# Side-chain changes in an antibody Fv against a GST N-terminal domain-containing protein

The target is a bacterial GST N-terminal domain-containing protein.

Target sequence: MLDLYILETCPYSIKVMNYFDEHNISYNKKDITKTENLEKLIKLGGERQVPFLHDTDDDTSMYESDDIIEYVKNKK

Starting Fv, with VH and VL each numbered sequentially: VH: EVQLVESGAEVKKPGSSVKVSCKASGYTFKNYSIHWVRQAPGQGLEWMGGIVLLFGKTYYAQKFQGRVTITADESTSTAYMELSSLRSEDTAVYYCAREDPKRFGYFDVWGQGTTVTVSS VL: QSALTQPASVSGSLGQSVTISCTGTSSDVLFFNFVSWYQQHPGKAPNLMIYETKRASGVSNRFSGSKSGNTASLTISGLQAEDEADYYCSSPADPYTQVFGGGTKLTVL

Predicted starting complex, target first:
């Protein structure tokens, strides 16, 4: 399961969400304006930075929009 | 070294416009936002607006909507703020500051400030 | 516009501690669980001191940030003469926008 931590107005978050939507990739959108999501982002990744991906299937996590897109592309 | 260097001081008449430049160095210009903050003599800091360079999206404080225009030139790594219809109340120091749009909410690097004096 | 309220001035003696408060007029000051603090010496640009209760790079551990409810605090321990400056809190009202508090002048006695 892909958990994508985002901010709706962040251009890098938008880039990833657009890629996921265009390629019909299922994901859970985790908006960091909600405290629970912000706290979990920092716990998982160590920094308040978006976008951030957490793949709960294998506990893979990463920052950086281009790396996130490449990870999902290769997972297929 | 990350730096923001602003243009020199300006003296303007009421009703004119001023355009302040902010030249960035030491980082990838397009990856950061540039914001403008002014400070009138003896007063506090006042946010005017900013530009998210990656998408060219601009944001303005309601007070300045319609009078301020924020632009950037990626080829010269320079942001600009133009304030029109100047009044004496616009006499202030104008700062540029950068923000990482991935970590929004604070300004980690500031320009030295540009003094704009509006007098008749 | 200041939706963030700071005291106009605070004072403390050398070696003591002082706390500067920053209170929102609504929950908006704590939007994204975030307040930043800037120090400004006369005639100089502001410097980032604290973001989200963390110290900016190179900032002395005498400076600390905290929040409780809709109030953020900057605490300066072991006051030194060079701490005499103006201090501003700031918070995003919406993403990629900013609101500054009115500023607090710290006097070191």

Nothing here is measured: structures and binding effects alike are computational predictions.

## VL leucine 30 to glutamate

With VL leucine 30 changed to glutamate, the predicted hold on the target is stronger. Leu30, in CDR-L1, has no steady partner, whereas Glu30 hydrogen bonds to the backbone and side chain of target Thr35, plausibly anchoring the loop. This candidate becomes the reference, the best design so far, on which further changes are made.

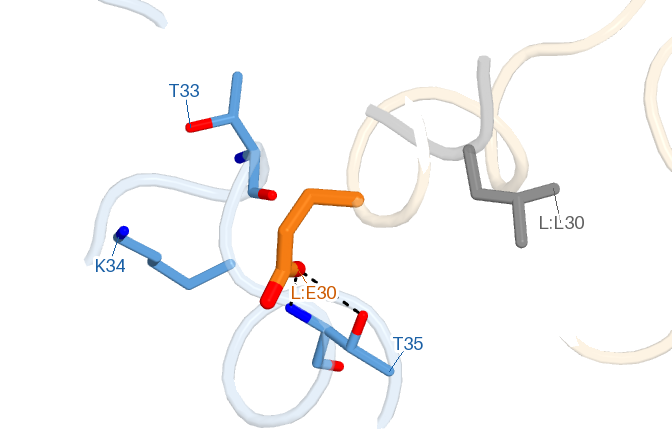
VL leucine 30 to glutamate beside target Thr33, Lys34 and Thr35, with the old side chain gray, the new orange and target residues blue. Dashes in these pictures mark polar contacts in a single prediction; the text follows the consensus of the predictions, so the two can differ.

## VH valine 52 to serine

With VH valine 52 changed to serine, the binder is predicted to grip far worse. Val52, in CDR-H2, rests against target Pro11, and the serine candidate cannot be placed reliably. A small hydroxyl side chain probably covers the nonpolar ring poorly. Val52 stays.

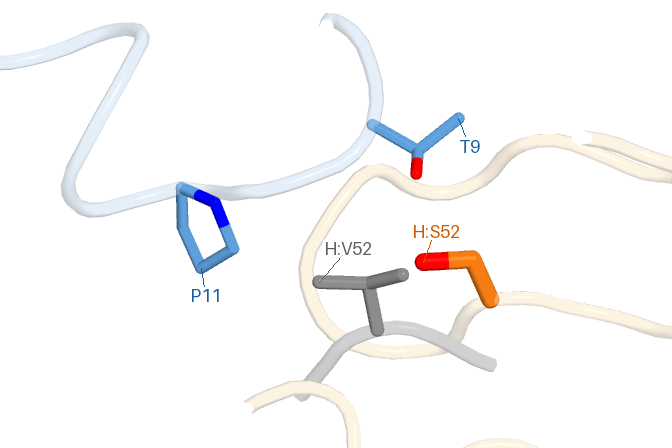
VH valine 52 to serine, near target Thr9 and Pro11.

## VH valine 52 to isoleucine

Predicted affinity after changing VH valine 52 to isoleucine is about the same. Both branched hydrocarbons meet target Pro11, and the extra carbon seems to add little. The reference stands.

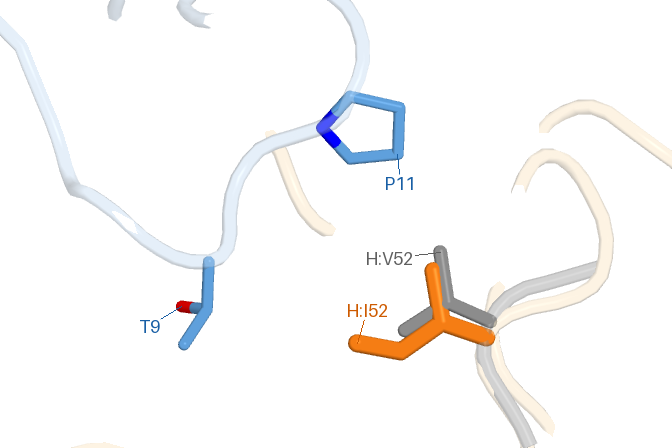
VH valine 52 to isoleucine, near target Thr9 and Pro11.

## VH phenylalanine 55 to aspartate, VH lysine 102 to arginine

Given aspartate at VH 55 and arginine at VH 102, computed binding rises. In CDR-H2, Phe55 lies against target Pro11 and Ile14, which Asp55 only grazes. In CDR-H3, Arg102 keeps lysine's packing against target Tyr12 and its backbone hydrogen bond with Val50. These contacts do not explain the gain, and both changes carry forward together.

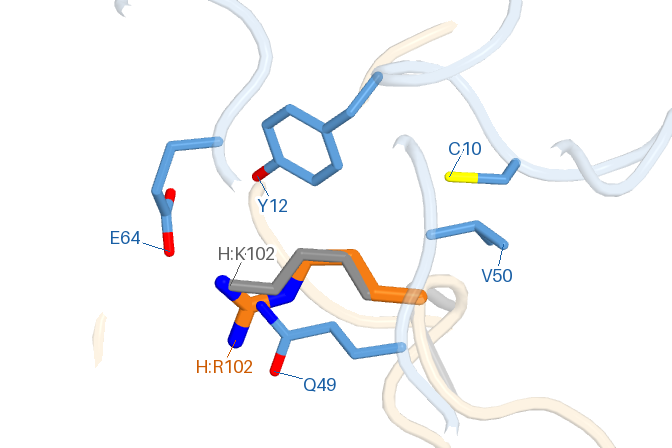
VH lysine 102 to arginine, among target Tyr12, Gln49, Val50 and Glu64.

## VH proline 101 to tryptophan

VH proline 101 to tryptophan likely makes a far poorer binder than the reference. Pro101, in CDR-H3, sits against target Pro11, and with tryptophan no dependable complex emerges. The indole may be too large for this spot. Pro101 stays.

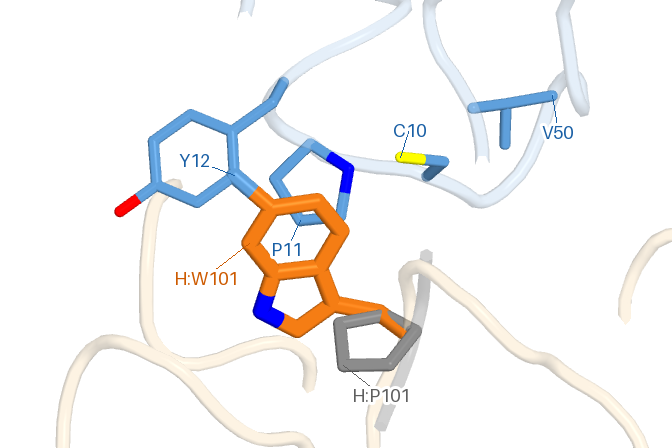
VH proline 101 to tryptophan, near target Pro11 and Tyr12.

## VH asparagine 31 to tyrosine

In the VH asparagine 31 to tyrosine variant, the modelled hold is weaker. Asn31, in CDR-H1, hydrogen bonds to target Tyr12; Tyr31 packs there and bonds through its backbone instead. Although salt bridges appear elsewhere, the small amide seems the better partner and is retained.

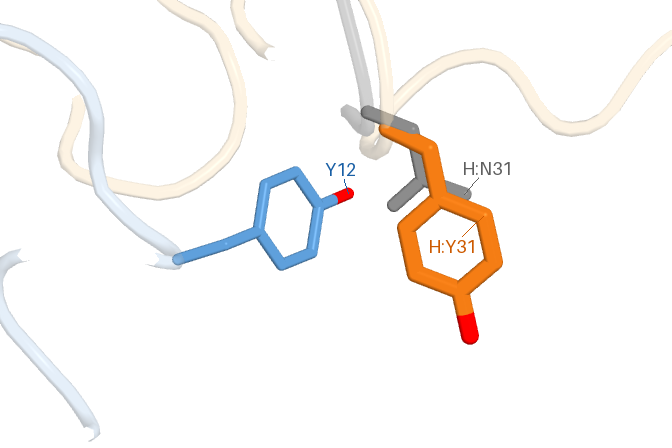
VH asparagine 31 to tyrosine, beside target Tyr12.

## VH proline 101 to threonine, VH arginine 102 to tyrosine

With threonine at VH 101 and tyrosine at VH 102, the predicted grip is far worse. The original pair contacts target Pro11, Tyr12 and Val50, while the new pair yields no trustworthy arrangement. Either change could be responsible, and neither is kept.

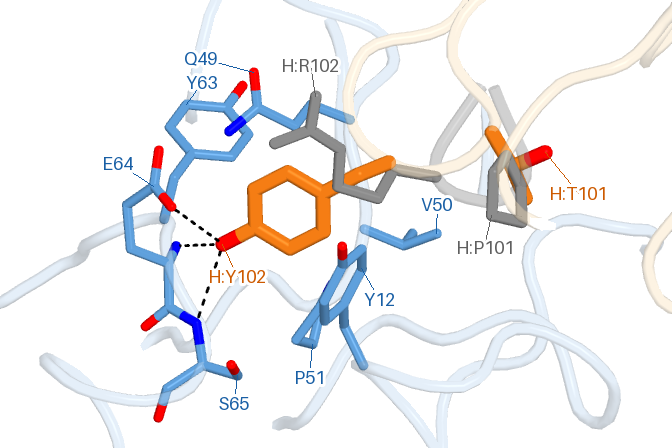
VH proline 101 to threonine and arginine 102 to tyrosine, near target Tyr12, Val50 and Glu64.

## VL phenylalanine 34 to tyrosine

Expected affinity after changing VL phenylalanine 34 to tyrosine is reduced. Phe34, in CDR-L1, nestles among target Ile32, Thr33, Leu38 and Arg48. Tyr34 hydrogen bonds to the Ile32 backbone but packs only against Leu38 and Arg48. The new bond apparently does not repay the lost packing, so Phe34 stays.

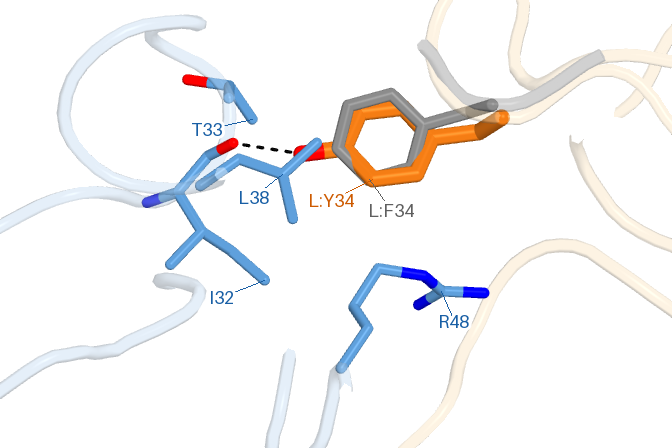
VL phenylalanine 34 to tyrosine, among target Ile32, Thr33, Leu38 and Arg48.

## VH arginine 102 to valine

Given valine in place of VH arginine 102, computed binding drops sharply. Arg102 lies along target Tyr12 and pairs backbones with Val50, but the valine candidate has no reliable placement. A short, branched side chain may fit this close approach badly. Arg102 stays.

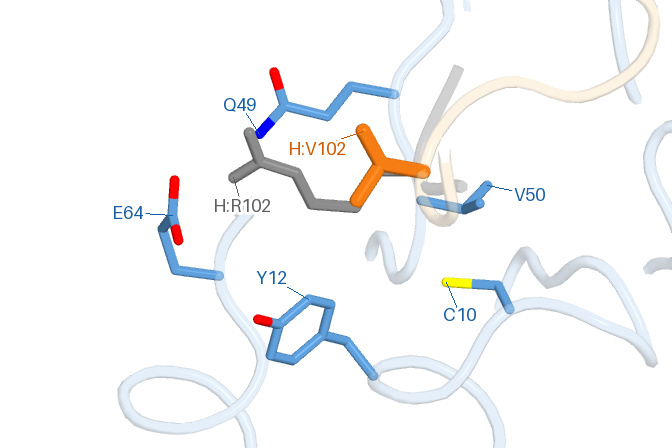
VH arginine 102 to valine, near target Tyr12, Gln49 and Val50.

## VH arginine 102 to leucine

VH arginine 102 to leucine likely gives a much poorer binder than the reference, again without a credible complex. Hydrocarbon alone seems insufficient beside target Tyr12. The reach, flexibility or positive charge shared by lysine and arginine may matter. The change is dropped.

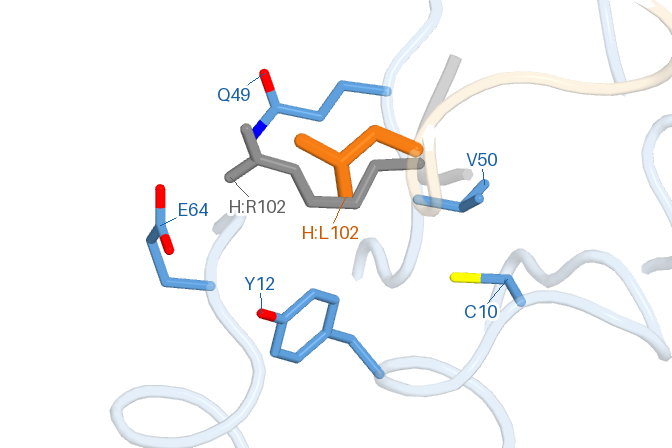
VH arginine 102 to leucine, near target Tyr12, Val50 and Glu64.

## VL glutamate 30 to histidine, VL tyrosine 96 to histidine

With histidines at VL 30 and 96, the predicted hold is weaker. Glu30 touches target Lys34 and hydrogen bonds to Thr35, whereas His30 merely brushes Thr33. In CDR-L3, His96 keeps tyrosine's contact with target Thr9 and adds a bond to its backbone. Losing the Thr35 bonds is a plausible cause, though not isolated. Neither change is kept.

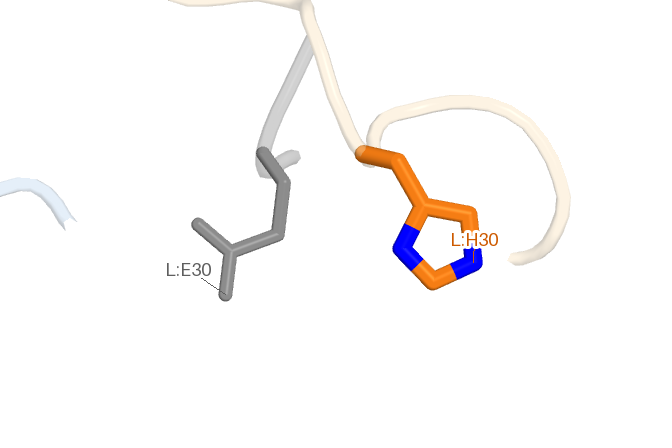
VL glutamate 30 to histidine, with no target residue close enough to draw.

## VH arginine 102 to serine, VL glutamate 30 to tyrosine

With serine at VH 102 and tyrosine at VL 30, the binder is predicted to grip worse. Ser102 preserves the backbone bond with target Val50 but loses Tyr12. Tyr30 trades target Lys34 and Thr35 for Thr33, which VL Phe31 stops touching. Both changes may contribute, and the reference stands.

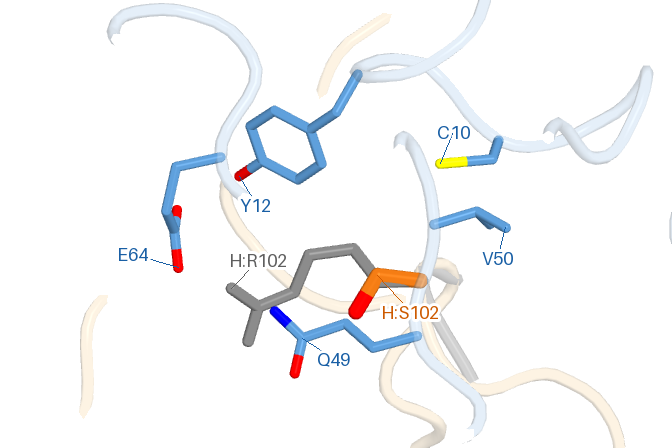
VH arginine 102 to serine, near target Tyr12 and Val50.

## VH phenylalanine 104 to isoleucine

Predicted affinity after changing VH phenylalanine 104 to isoleucine is improved. Either CDR-H3 residue packs against target Leu7 and bonds through its backbone to Arg48. VH Arg102 now also touches target Gln49, so the smaller hydrophobe may let the loop settle more snugly. Ile104 carries forward.

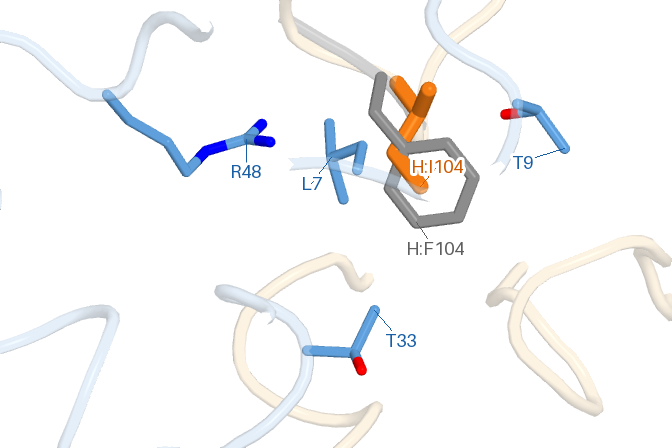
VH phenylalanine 104 to isoleucine, near target Leu7 and Arg48.

## VH proline 101 to valine, VL proline 95 to glutamine

Given valine at VH 101 and glutamine at VL 95, modelled binding rises. Val101 extends proline's contact with target Pro11 to Tyr12. In CDR-L3, Pro95 scarcely reaches target Thr9, while Gln95 lies against Glu8 and hydrogen bonds to Asp31, an acidic patch suited to an amide donor. Credit cannot be divided, and both changes enter the reference.

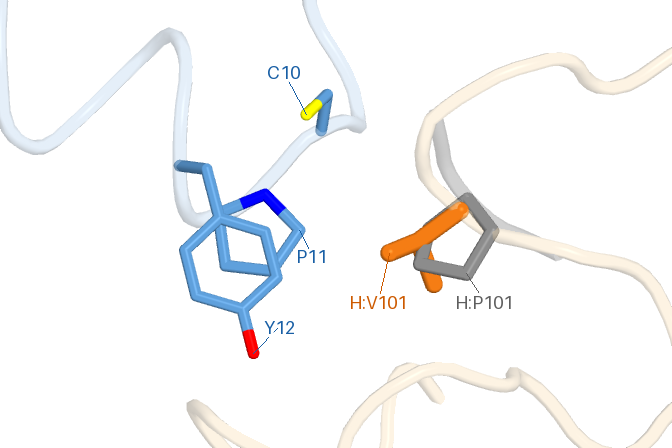
VH proline 101 to valine, beside target Cys10, Pro11 and Tyr12.

## VH leucine 54 to isoleucine

VH leucine 54 to isoleucine likely makes a poorer binder than the reference. In CDR-H2, both isomers touch target Pro11 and Tyr12, though VL Gln95 loses its packing against target Glu8. Branching nearer the backbone might shift the fit, but the local contacts show no cause. Leu54 stays.

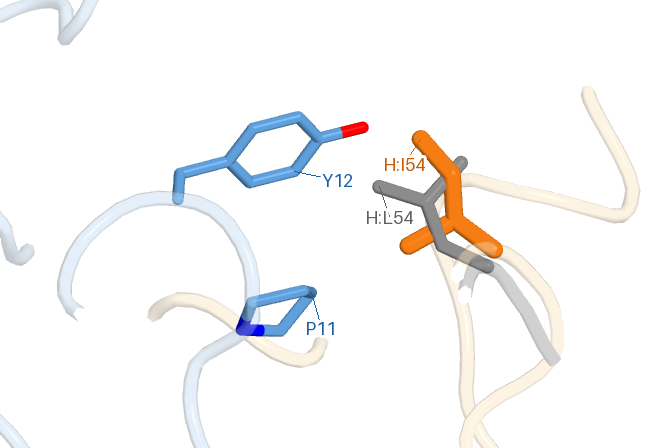
VH leucine 54 to isoleucine, beside target Pro11 and Tyr12.

## VH valine 52 to isoleucine

With VH valine 52 changed to isoleucine in the current reference, the predicted hold is essentially unchanged. Ile52 reaches target Thr9 as well as Pro11, but contacts elsewhere lapse, including VL Phe34 with target Ile32. These effects may cancel, and Val52 stays.

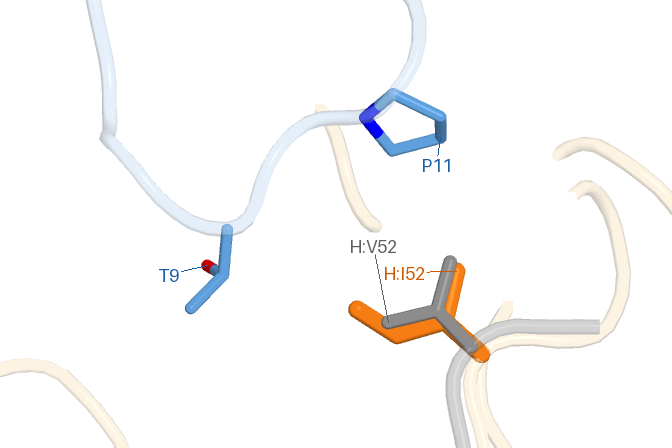
VH valine 52 to isoleucine, beside target Thr9 and Pro11.

## VH tyrosine 59 to tryptophan, VH arginine 103 to phenylalanine

With tryptophan at VH 59 and phenylalanine at VH 103, the computed grip is far worse. In CDR-H2, Trp59 touches target Thr9 as tyrosine does. In CDR-H3, Arg103 forms a salt bridge with target Glu47 and hydrogen bonds with Arg48 and Gln49, whereas Phe103 only leans on Arg48. The lost polar network is the likelier cause, though untested alone. Both changes are dropped.

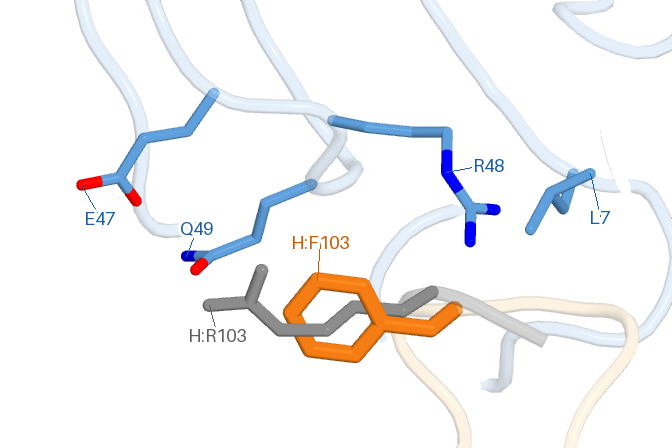
VH arginine 103 to phenylalanine, near target Glu47, Arg48 and Gln49.

## VL glutamine 98 to arginine

Expected affinity after changing VL glutamine 98 to arginine is improved. Neither CDR-L3 residue touches the target consistently, and elsewhere VH Asp55 and VL Tyr96 lose contact with target Pro11 and Glu8, respectively. The contacts leave the gain unexplained. Arg98 is kept.

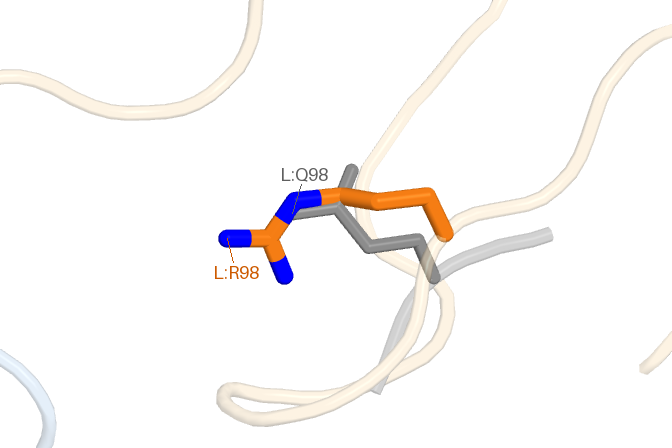
VL glutamine 98 to arginine, with no target residue close enough to draw.

## The resulting design

This last candidate is the best overall, predicted to bind far better than the start. It carries VH Asp55, Val101, Arg102 and Ile104, with VL Glu30, Gln95 and Arg98.

Final sequence: VH: EVQLVESGAEVKKPGSSVKVSCKASGYTFKNYSIHWVRQAPGQGLEWMGGIVLLDGKTYYAQKFQGRVTITADESTSTAYMELSSLRSEDTAVYYCAREDVRRIGYFDVWGQGTTVTVSS VL: QSALTQPASVSGSLGQSVTISCTGTSSDVEFFNFVSWYQQHPGKAPNLMIYETKRASGVSNRFSGSKSGNTASLTISGLQAEDEADYYCSSPADQYTRVFGGGTKLTVL

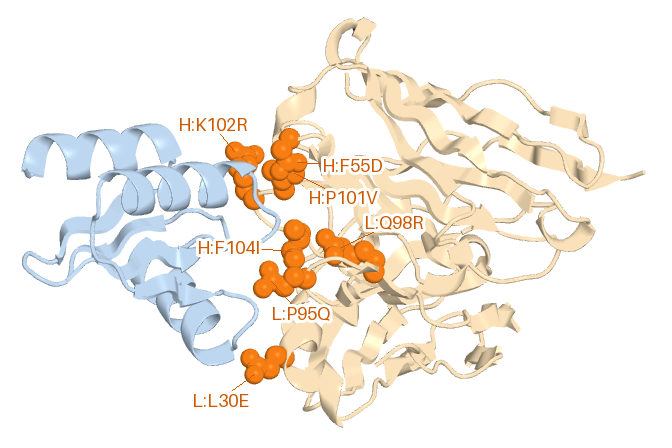
The final complex, with the target pale blue, the binder pale orange and the changed side chains as orange spheres.

## What this target wants from a binder

At the target's helical Pro11 and Tyr12, the predictions favor modest aliphatic side chains: valine or isoleucine at VH 52, leucine at VH 54, and valine or proline at VH 101. VH Asn31 adds a hydrogen bond.

Along the target loop from Glu47 to Val50, they favor a long, positive residue at VH 102, arginine at VH 103, and isoleucine over phenylalanine at VH 104, which also covers target Leu7. VL Phe34 packs against target Arg48, and VL Glu52, never varied, pairs with its charge.

Polar partners suit target Thr35 and Asp31: glutamate at VL 30 and, on evidence from a paired change, glutamine at VL 95. Arginine is favored at VL 98 without any steady contact.

The predictions argue most strongly against serine at VH 52, tryptophan at VH 101, valine or leucine at VH 102, and probably the loss of VH Arg103. They also disfavor tyrosine at VH 31 or VL 34 and isoleucine at VH 54, so neither an added contact nor a conservative swap assures a gain.